Reading an antibody interface with MalK, replacement by replacement

Target, the trehalose/maltose import ATP-binding protein MalK from Euryarchaeota: MPHHLSGGEKKRVAIAGILAMEPQVVVLDEPTAGLDPRGVADLVAFVNRLPDEYGMTVIFSTHQVDLVAEMADFVYVIDQGKVAATGTVEEIFDRPELLARTRLDVPVIPRLIRSLQEEGIAIDMAYTYDGAKKSFFDACTRRP

Starting antibody Fv: VH: DVQLQESGPGLVKPSQSLSLTCTVTGYSITSGYKWNWIRQFPGNELEWMGYIKYDGSTRYNPSLKSRISITRDTSKNQFFLQLNPVTTEDTATYYCARGGRGHGLLQYWGQGTLVTVSA VL: DIKMTQSPSLMSASPGEKVTMTCSASSSALFSYWYQQKPRSSPKPWIYLTLILASGVPARFSGSGSGTSYSLTISSMEAEDAATYYCQQLYSRVYTFGAGTKLEIK

Folding the sequences together gives this model.
Amino acid sequence: MPHHLSGGEKKRVAIAGILAMEPQVVVLDEPTAGLDPRGVADLVAFVNRLPDEYGMTVIFSTHQVDLVAEMADFVYVIDQGKVAATGTVEEIFDRPELLARTRLDVPVIPRLIRSLQEEGIAIDMAYTYDGAKKSFFDACTRRP
Amino acid sequence: DVQLQESGPGLVKPSQSLSLTCTVTGYSITSGYKWNWIRQFPGNELEWMGYIKYDGSTRYNPSLKSRISITRDTSKNQFFLQLNPVTTEDTATYYCARGGRGHGLLQYWGQGTLVTVSA
Amino acid sequence: DIKMTQSPSLMSASPGEKVTMTCSASSSALFSYWYQQKPRSSPKPWIYLTLILASGVPARFSGSGSGTSYSLTISSMEAEDAATYYCQQLYSRVYTFGAGTKLEIK
């Protein structure tokens, strides 16, 4: 059934067509839109490998702040067609005034960790699942 | 056009070291891509052994990690396989190949060289 | 440990027949890759990123699948298609090959 592809399958086919050309730079518009959670996880893992493993530059757009936290090295915040801010994930999401003005949510991981810090727990900030796992491990193995 | 050619001894004794050279023409091994070693056993099974990237970093099949080393000589545009020590189970045809960018295809293969490990 | 199974291991087809072979695995992959090998030759790239034909591959070939199951299809068998076909996938940056499907012409 060549015309009964899901939105996720169509996205995967389109990405394959781009990668077949072996570009130095890949531009992806809302790359996880229409994917189920497993498809999102698979695509995130794949895209995250492209810069380090293959020397590629990836530019993507998204409305999902958790995706930005897991995938982006550098962020451009676009508000009303203009660049409202630029910076690393840390620089952008550690600015509550910017987030409020642009109506961006705080990603789940740093939001949780900040909550714990406000309760007095000595844990280092992190923006990714793996970073958080390390921060919890380090906190649990520190001397009292 | 990119071409890869394997060279090295066709006969190696057990417990010794296997050493192979891949000579690359038509593309600089420091300009991009992953530069791989693959072997094919007498029963036709293929096994990826490892690669060296354009930046000099390496990755090895975990099944070989204690025995394998992949290095390069950028001035000669060559990369090398060392497998030490070998047993008769390492008898195979050894290929070098260039891996693609952004995907897992092994795009250009050498002709292969048979290495027999025998007393 | 990932277990990959190519099936069938051996098959025959007459000229003009549709041929389908499969590659299945215990873990999901985002894309699959296929190689054609004839006797005394190195494997040749055939299909990559599941569905893209390598340079020079006839249009009668196609690839499909997702997740744990991928297929190579020949819409109409030709004598020159007799060869062994290997699938390959990536798992945690390890290149894993299937055992091959040998395709013979009747």

The site is mostly helical. It offers a hydrophobic patch, including Val13, Ala16, Leu19, Ala20, Phe46 and Tyr54, along with charged Arg12, Arg49, Asp52 and Glu53, and a loop bearing Glu22. Initially, the light chain (LC) covers much of the patch, while the heavy chain (HC) hydrogen-bonds to Glu22 and forms a salt bridge with Glu53.

Antibody residues are marked HC or LC and numbered sequentially along each chain; unmarked residues are the target's. Each mutant is made from the incumbent, the best design so far, and compared with it. All structures and binding effects here are computed, not measured.

1. What does HC Lys34→Gly/His103→Asn/Gly104→Leu do in CDR-H1 and CDR-H3? Prediction: it is harmless, and the starting design remains the incumbent. HC Leu104 adds packing against Phe46 and Tyr54, HC Asn103 preserves a hydrogen bond to Glu22, and HC Tyr51 gains one to Glu53. However, the HC Lys34 salt bridge to Glu53 disappears, as do other hydrogen bonds to Glu22. Gains and losses seem to cancel.

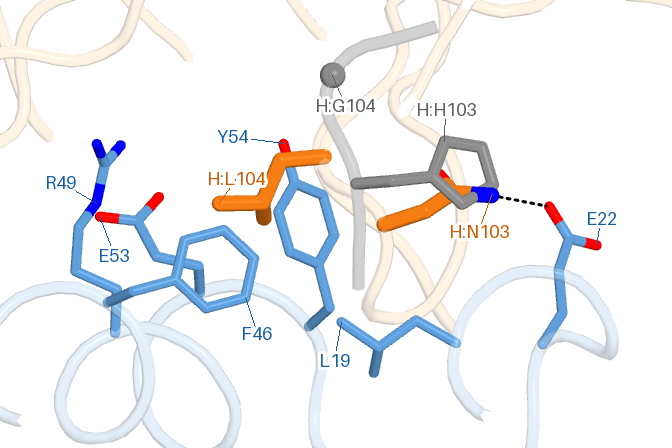
HC His103→Asn/Gly104→Leu near Glu22, Phe46 and Tyr54, with old side chains gray, new ones orange and target residues blue. Dashes in these pictures mark polar contacts in a single prediction; the discussion ignores those that don't recur across predictions.

2. How does HC Arg101→Pro/Gly102→Ile/Gly104→Lys, all in CDR-H3, fare? Prediction: the modelled interface improves, and this mutant becomes the incumbent. The pose shifts. HC Pro101 rests against Glu22 without the arginine's hydrogen bonds, but the backbones of HC Ile102 and HC His103 now bond to it. Where glycines made only grazing contact, HC Ile102 meets Glu22 and Pro23, and HC Lys104 meets Tyr54. A stiffer, better-filled loop may be responsible, though no single replacement can be credited.

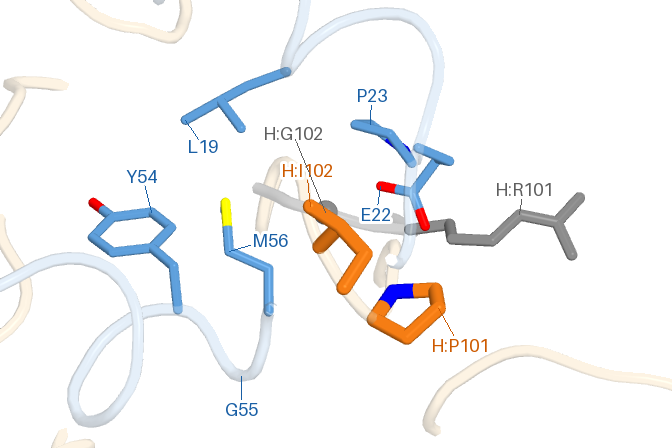
HC Arg101→Pro/Gly102→Ile beside Glu22, Pro23 and Met56, with the old binder laid onto the new pose.

3. What about LC Tyr48→Asn, in the framework beside CDR-L2? Prediction: the mutant is far less likely to bind, by the model, which finds no reliable pose. The tyrosine lies against Ala20. A short, polar asparagine probably cannot cover that methyl group or support the neighboring loops as the ring does.

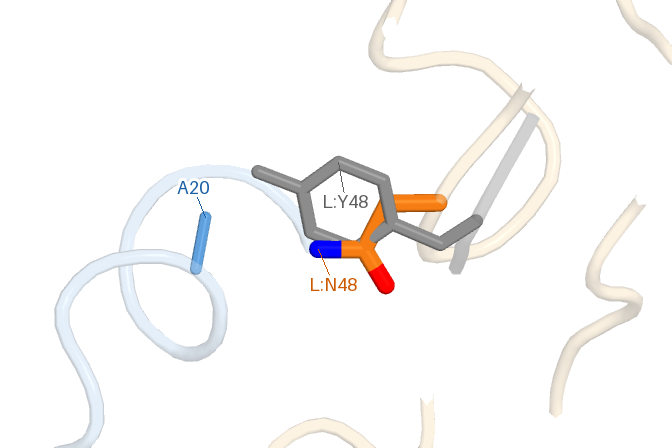
LC Tyr48→Asn next to Ala20.

4. What happens with HC Lys104→Phe/LC Leu49→Val/LC Arg93→Lys, spanning three loops? Prediction: the calculation strongly disfavors it and cannot place the antibody with confidence. In the incumbent, HC Lys104 contacts Tyr54, LC Leu49 covers Ala16, Leu19 and Ala20, and LC Arg93 bonds to the Asp52 backbone. Valine's shorter reach might matter, but the three effects cannot be separated.

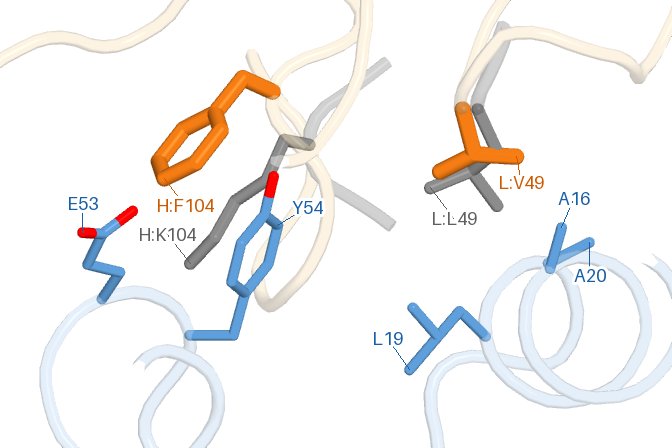
LC Leu49→Val/HC Lys104→Phe near Ala16, Leu19, Ala20 and Tyr54.

5. How does CDR-H3 respond to HC His103→Tyr? Prediction: the replacement is very harmful, leaving no dependable pose. The histidine sits against Ala20 and Glu22, bonding to the latter through both backbone and side chain. Tyrosine is likely too large to fit there while keeping that geometry.

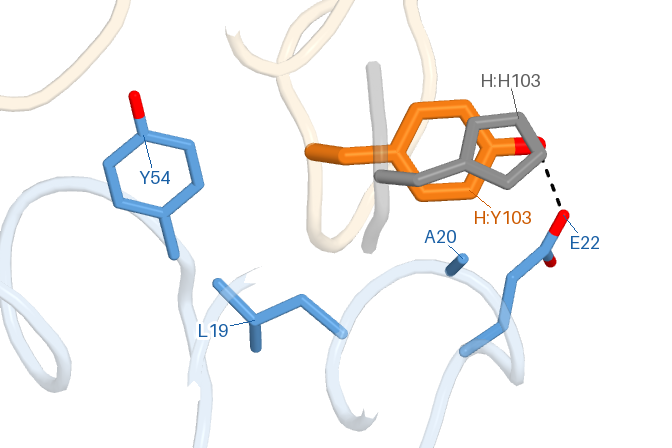
HC His103→Tyr beside Leu19, Ala20 and Glu22.

6. What does LC Arg93→Asn do in CDR-L3? Prediction: the modelled interface holds about level, and the incumbent stays. The hydrogen bond to the Asp52 backbone goes, and asparagine merely brushes Glu53. That bond apparently contributes little, perhaps because water can replace it.

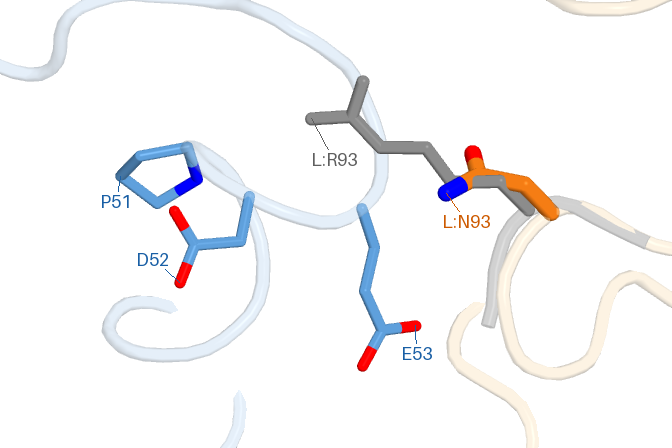
LC Arg93→Asn near Asp52 and Glu53.

7. And if that replacement joins two in CDR-L1, as LC Ser28→Thr/Phe31→Leu/Arg93→Asn? Prediction: the modelled interface deteriorates sharply. LC Thr28 retains the backbone hydrogen bond to Arg49 but loses the side-chain one. LC Leu31 still reaches Phe46 and Tyr54, but not Ala16 or Leu19, which the ring also covers. Since LC Arg93→Asn is neutral alone, suspicion falls on the CDR-L1 pair.

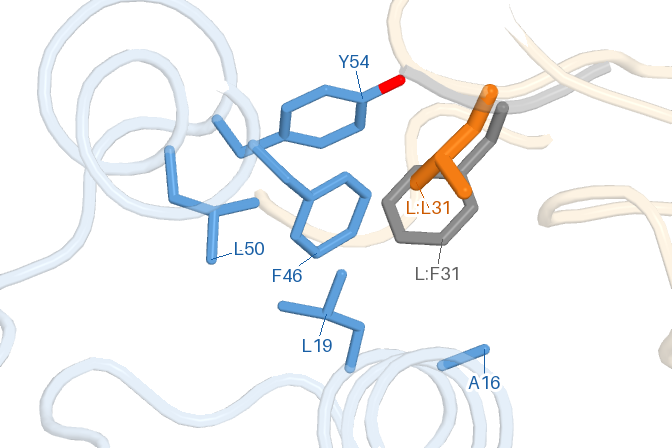
LC Phe31→Leu among Ala16, Leu19, Phe46 and Tyr54.

8. What follows from LC Leu30→Ile/Leu49→Asn/Leu51→Phe, across CDR-L1 and CDR-L2? Prediction: it is heavily disfavored, with no trustworthy pose. LC Leu30 normally nestles among Phe46, Arg49, Leu50, Glu53 and Tyr54, while LC Leu51 touches Val13. Putting a polar amide at LC 49, over Ala16, Leu19 and Ala20, is a plausible cost, but this mutant isolates no cause.

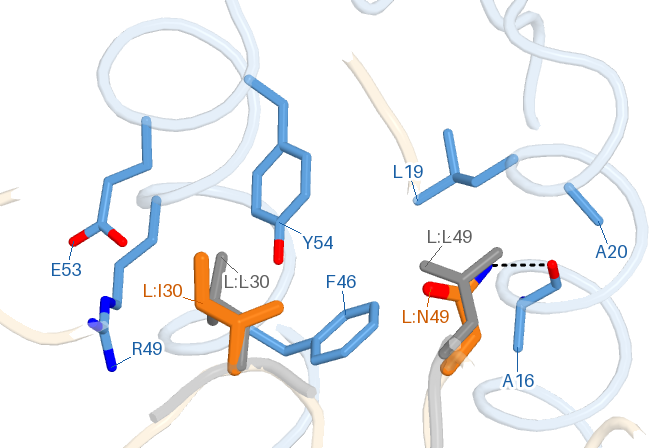
LC Leu30→Ile/Leu49→Asn facing Ala16, Leu19, Phe46 and Tyr54.

9. Back in CDR-H3, what does HC His103→Ser do? Prediction: the mutant is more likely to bind, by the model, and takes over as incumbent. Serine gives up the ring's packing against Ala20 and Glu22 yet keeps both backbone and side-chain hydrogen bonds to Glu22. HC Ile102 now reaches Leu19 and Met56, and HC Lys104 bonds to the Tyr54 backbone. A small donor seems to let the loop settle closer, consistent with the result for tyrosine.

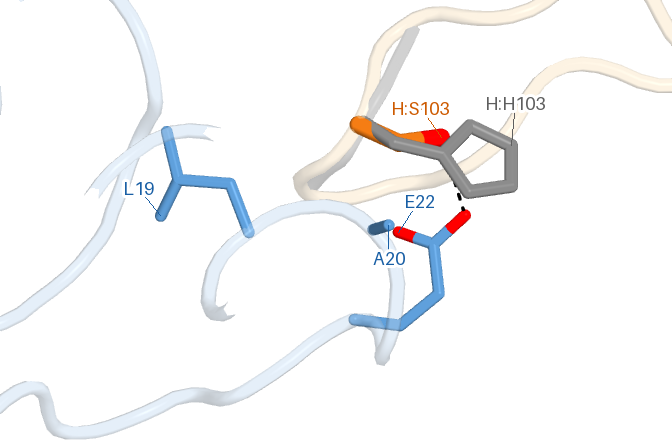
HC His103→Ser beside Leu19, Ala20 and Glu22.

10. What is the effect of HC Gln107→Asp, toward the end of CDR-H3? Prediction: the calculation is essentially indifferent, so the incumbent stands. This glutamine's bond to Glu22 was already lost in mutant 2. Neither it nor aspartate holds a lasting target contact, which probably explains why the added charge hardly registers.

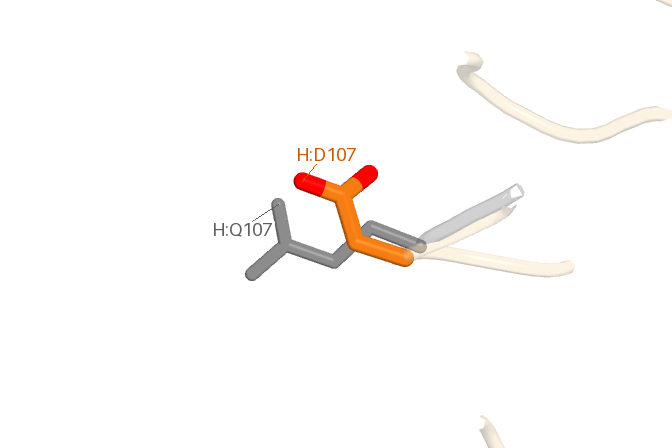
HC Gln107→Asp, with no target residue close enough to be drawn.

11. How does LC Leu51→Phe fare by itself in CDR-L2? Prediction: it is helpful, and the mutant is the new incumbent. Leucine touches only Val13, whereas the ring also lies against Arg12, and the backbone of framework LC Gly65 gains a hydrogen bond to that arginine. A flat aromatic face suits both valine and arginine's long side chain. This suggests that mutant 8 suffered from its other replacements.

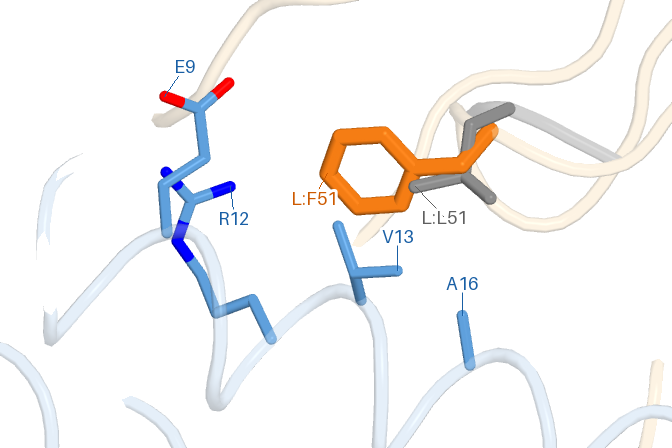
LC Leu51→Phe near Arg12 and Val13.

12. What about the same exchange in CDR-L1, LC Leu30→Phe? Prediction: the modelled interface deteriorates greatly. The ring keeps Phe46, and its backbone bonds to Arg12, but leucine's contacts with Arg49, Leu50, Glu53 and Tyr54 vanish. LC Ser28 also releases Arg49, and LC Phe31 leaves Tyr54. The ring apparently fits this hollow poorly and displaces the loop.

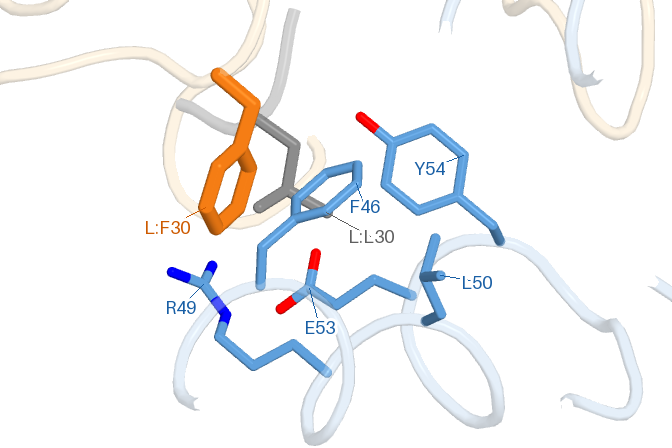
LC Leu30→Phe by Phe46, Arg49, Leu50, Glu53 and Tyr54.

13. What comes of HC Gly100→Tyr in CDR-H3? Prediction: it is neither helpful nor harmful, and the incumbent is retained. Tyrosine leans on Glu22, which glycine scarcely reaches, but HC Pro101 loses Glu22 and HC Ile102 loses Met56. Contact seems to be redistributed rather than added.

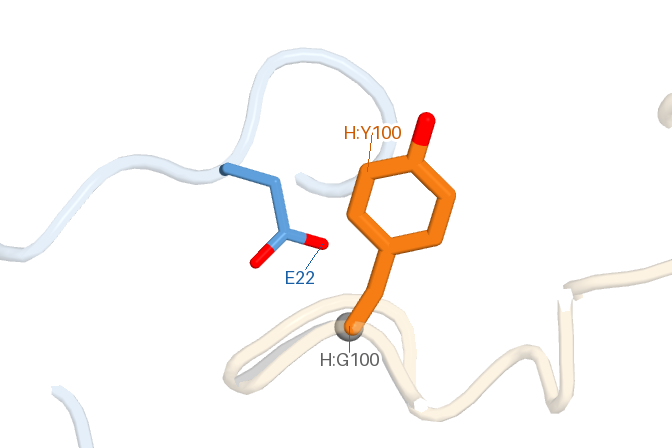
HC Gly100→Tyr next to Glu22.

14. How does HC Ser103→Lys/LC Phe31→Trp/LC Tyr48→Trp work out? Prediction: binding becomes much less likely, and the model settles on no credible pose. All three side chains grow at existing contacts: HC 103 at Glu22, LC 31 on the hydrophobic patch and LC 48 at Ala20. Crowding could outweigh lysine's attraction to glutamate, though blame cannot be assigned.

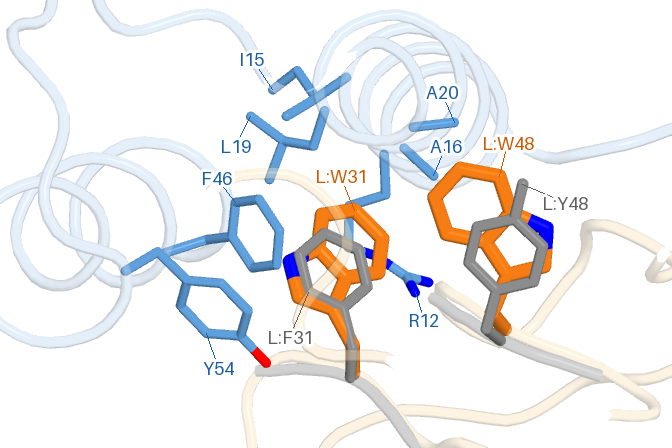
LC Phe31→Trp/Tyr48→Trp near Ala16, Leu19, Ala20 and Phe46, with the mutant laid onto the earlier design's pose.

15. What of HC Gly100→His/HC Ser103→Asn/LC Leu30→Tyr, in CDR-H3 and CDR-L1? Prediction: the combination is severely harmful, and the antibody's placement is uncertain. The HC replacements alter the loop holding Glu22, while tyrosine puts a ring where leucine fits between Phe46 and Tyr54. Mutant 12 makes that ring a reasonable suspect, without clearing the other two.

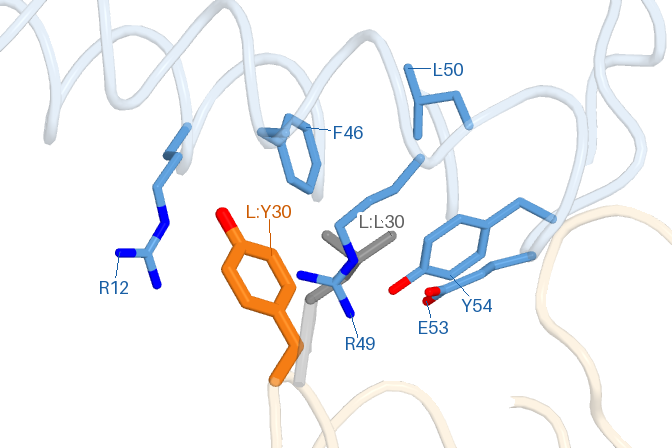
LC Leu30→Tyr by Phe46, Arg49, Glu53 and Tyr54.

16. What does LC Phe31→Glu do in CDR-L1? Prediction: it is strongly disfavored, and no convincing pose emerges. Phenylalanine spans Ala16, Leu19, Phe46 and Tyr54. Glutamate removes that aromatic surface and would presumably bury a charge among largely nonpolar neighbors.

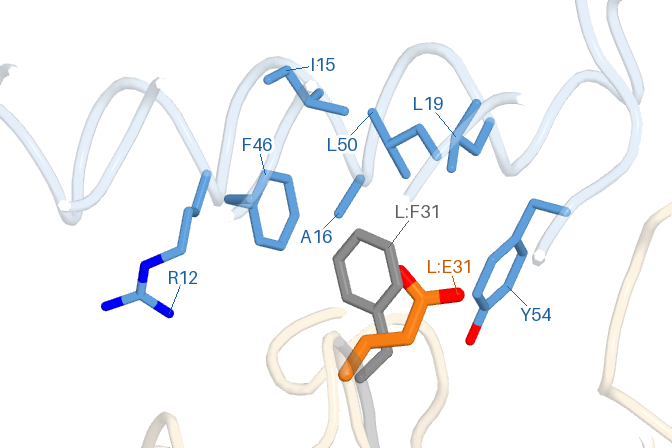
LC Phe31→Glu among Ala16, Leu19, Phe46 and Tyr54, with the mutant laid onto the earlier design's pose.

17. How does CDR-L2 respond to LC Leu49→Ala? Prediction: the mutant is less likely to bind, by the model, so the incumbent stays. Alanine keeps Ala16 but cannot reach Leu19 or Ala20. A few contacts appear elsewhere, including HC Ser103 with Leu19, yet HC Ile102 loses Leu19, and both the HC Lys104 hydrogen bond and LC Leu90 packing at Tyr54 go. Leucine's bulk probably fills a space that helps position both chains.

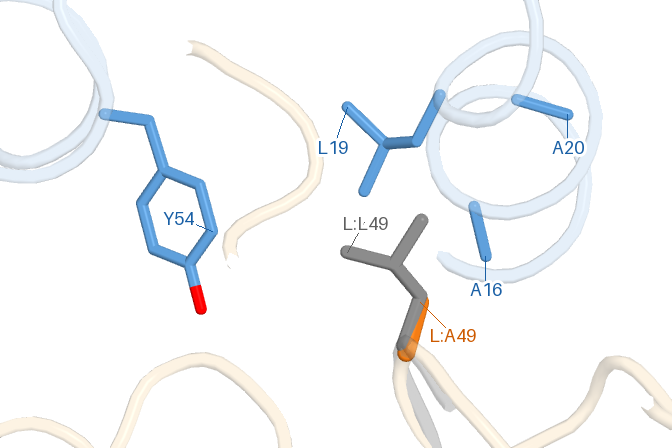
LC Leu49→Ala facing Ala16, Leu19 and Ala20.

The best design overall is mutant 11, carrying HC Arg101→Pro/Gly102→Ile/His103→Ser/Gly104→Lys and LC Leu51→Phe. The calculation favors it greatly over the start and models its interface with confidence.

Its sequence: VH: DVQLQESGPGLVKPSQSLSLTCTVTGYSITSGYKWNWIRQFPGNELEWMGYIKYDGSTRYNPSLKSRISITRDTSKNQFFLQLNPVTTEDTATYYCARGGPISKLLQYWGQGTLVTVSA VL: DIKMTQSPSLMSASPGEKVTMTCSASSSALFSYWYQQKPRSSPKPWIYLTFILASGVPARFSGSGSGTSYSLTISSMEAEDAATYYCQQLYSRVYTFGAGTKLEIK

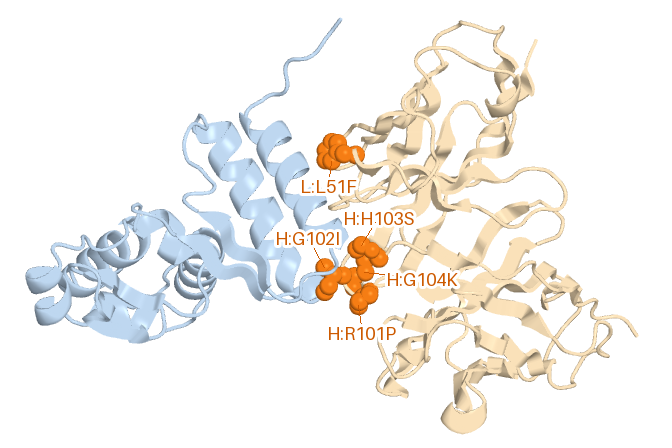
The whole final complex, with the target pale blue, the binder pale orange and side chains that differ from the start as orange spheres.

What, then, does this target want? The predictions favor well-fitted hydrophobic cover from the light chain: leucine at LC 30 between Phe46 and Tyr54, phenylalanine at LC 31 and leucine at LC 49 over Ala16 and Leu19, tyrosine at LC 48 against Ala20, and phenylalanine at LC 51 beside Arg12 and Val13. LC Ser28 adds hydrogen bonds to Arg49.

In CDR-H3, they favor a small donor, serine, at HC 103, gripping Glu22 together with the loop's backbone. Around it sit HC Pro101, Ile102 and Lys104, supported only as a set, which link Glu22 to Leu19, Met56 and Tyr54. HC 100, HC 107 and LC 93 tolerate the replacements tested singly, without gain.

The predictions argue against rings at LC 30, a bulky tyrosine at HC 103, charge at LC 31, a small polar residue at LC 48, and trimming LC 49. Added bulk is favored where it extends the interface without dislodging its neighbors.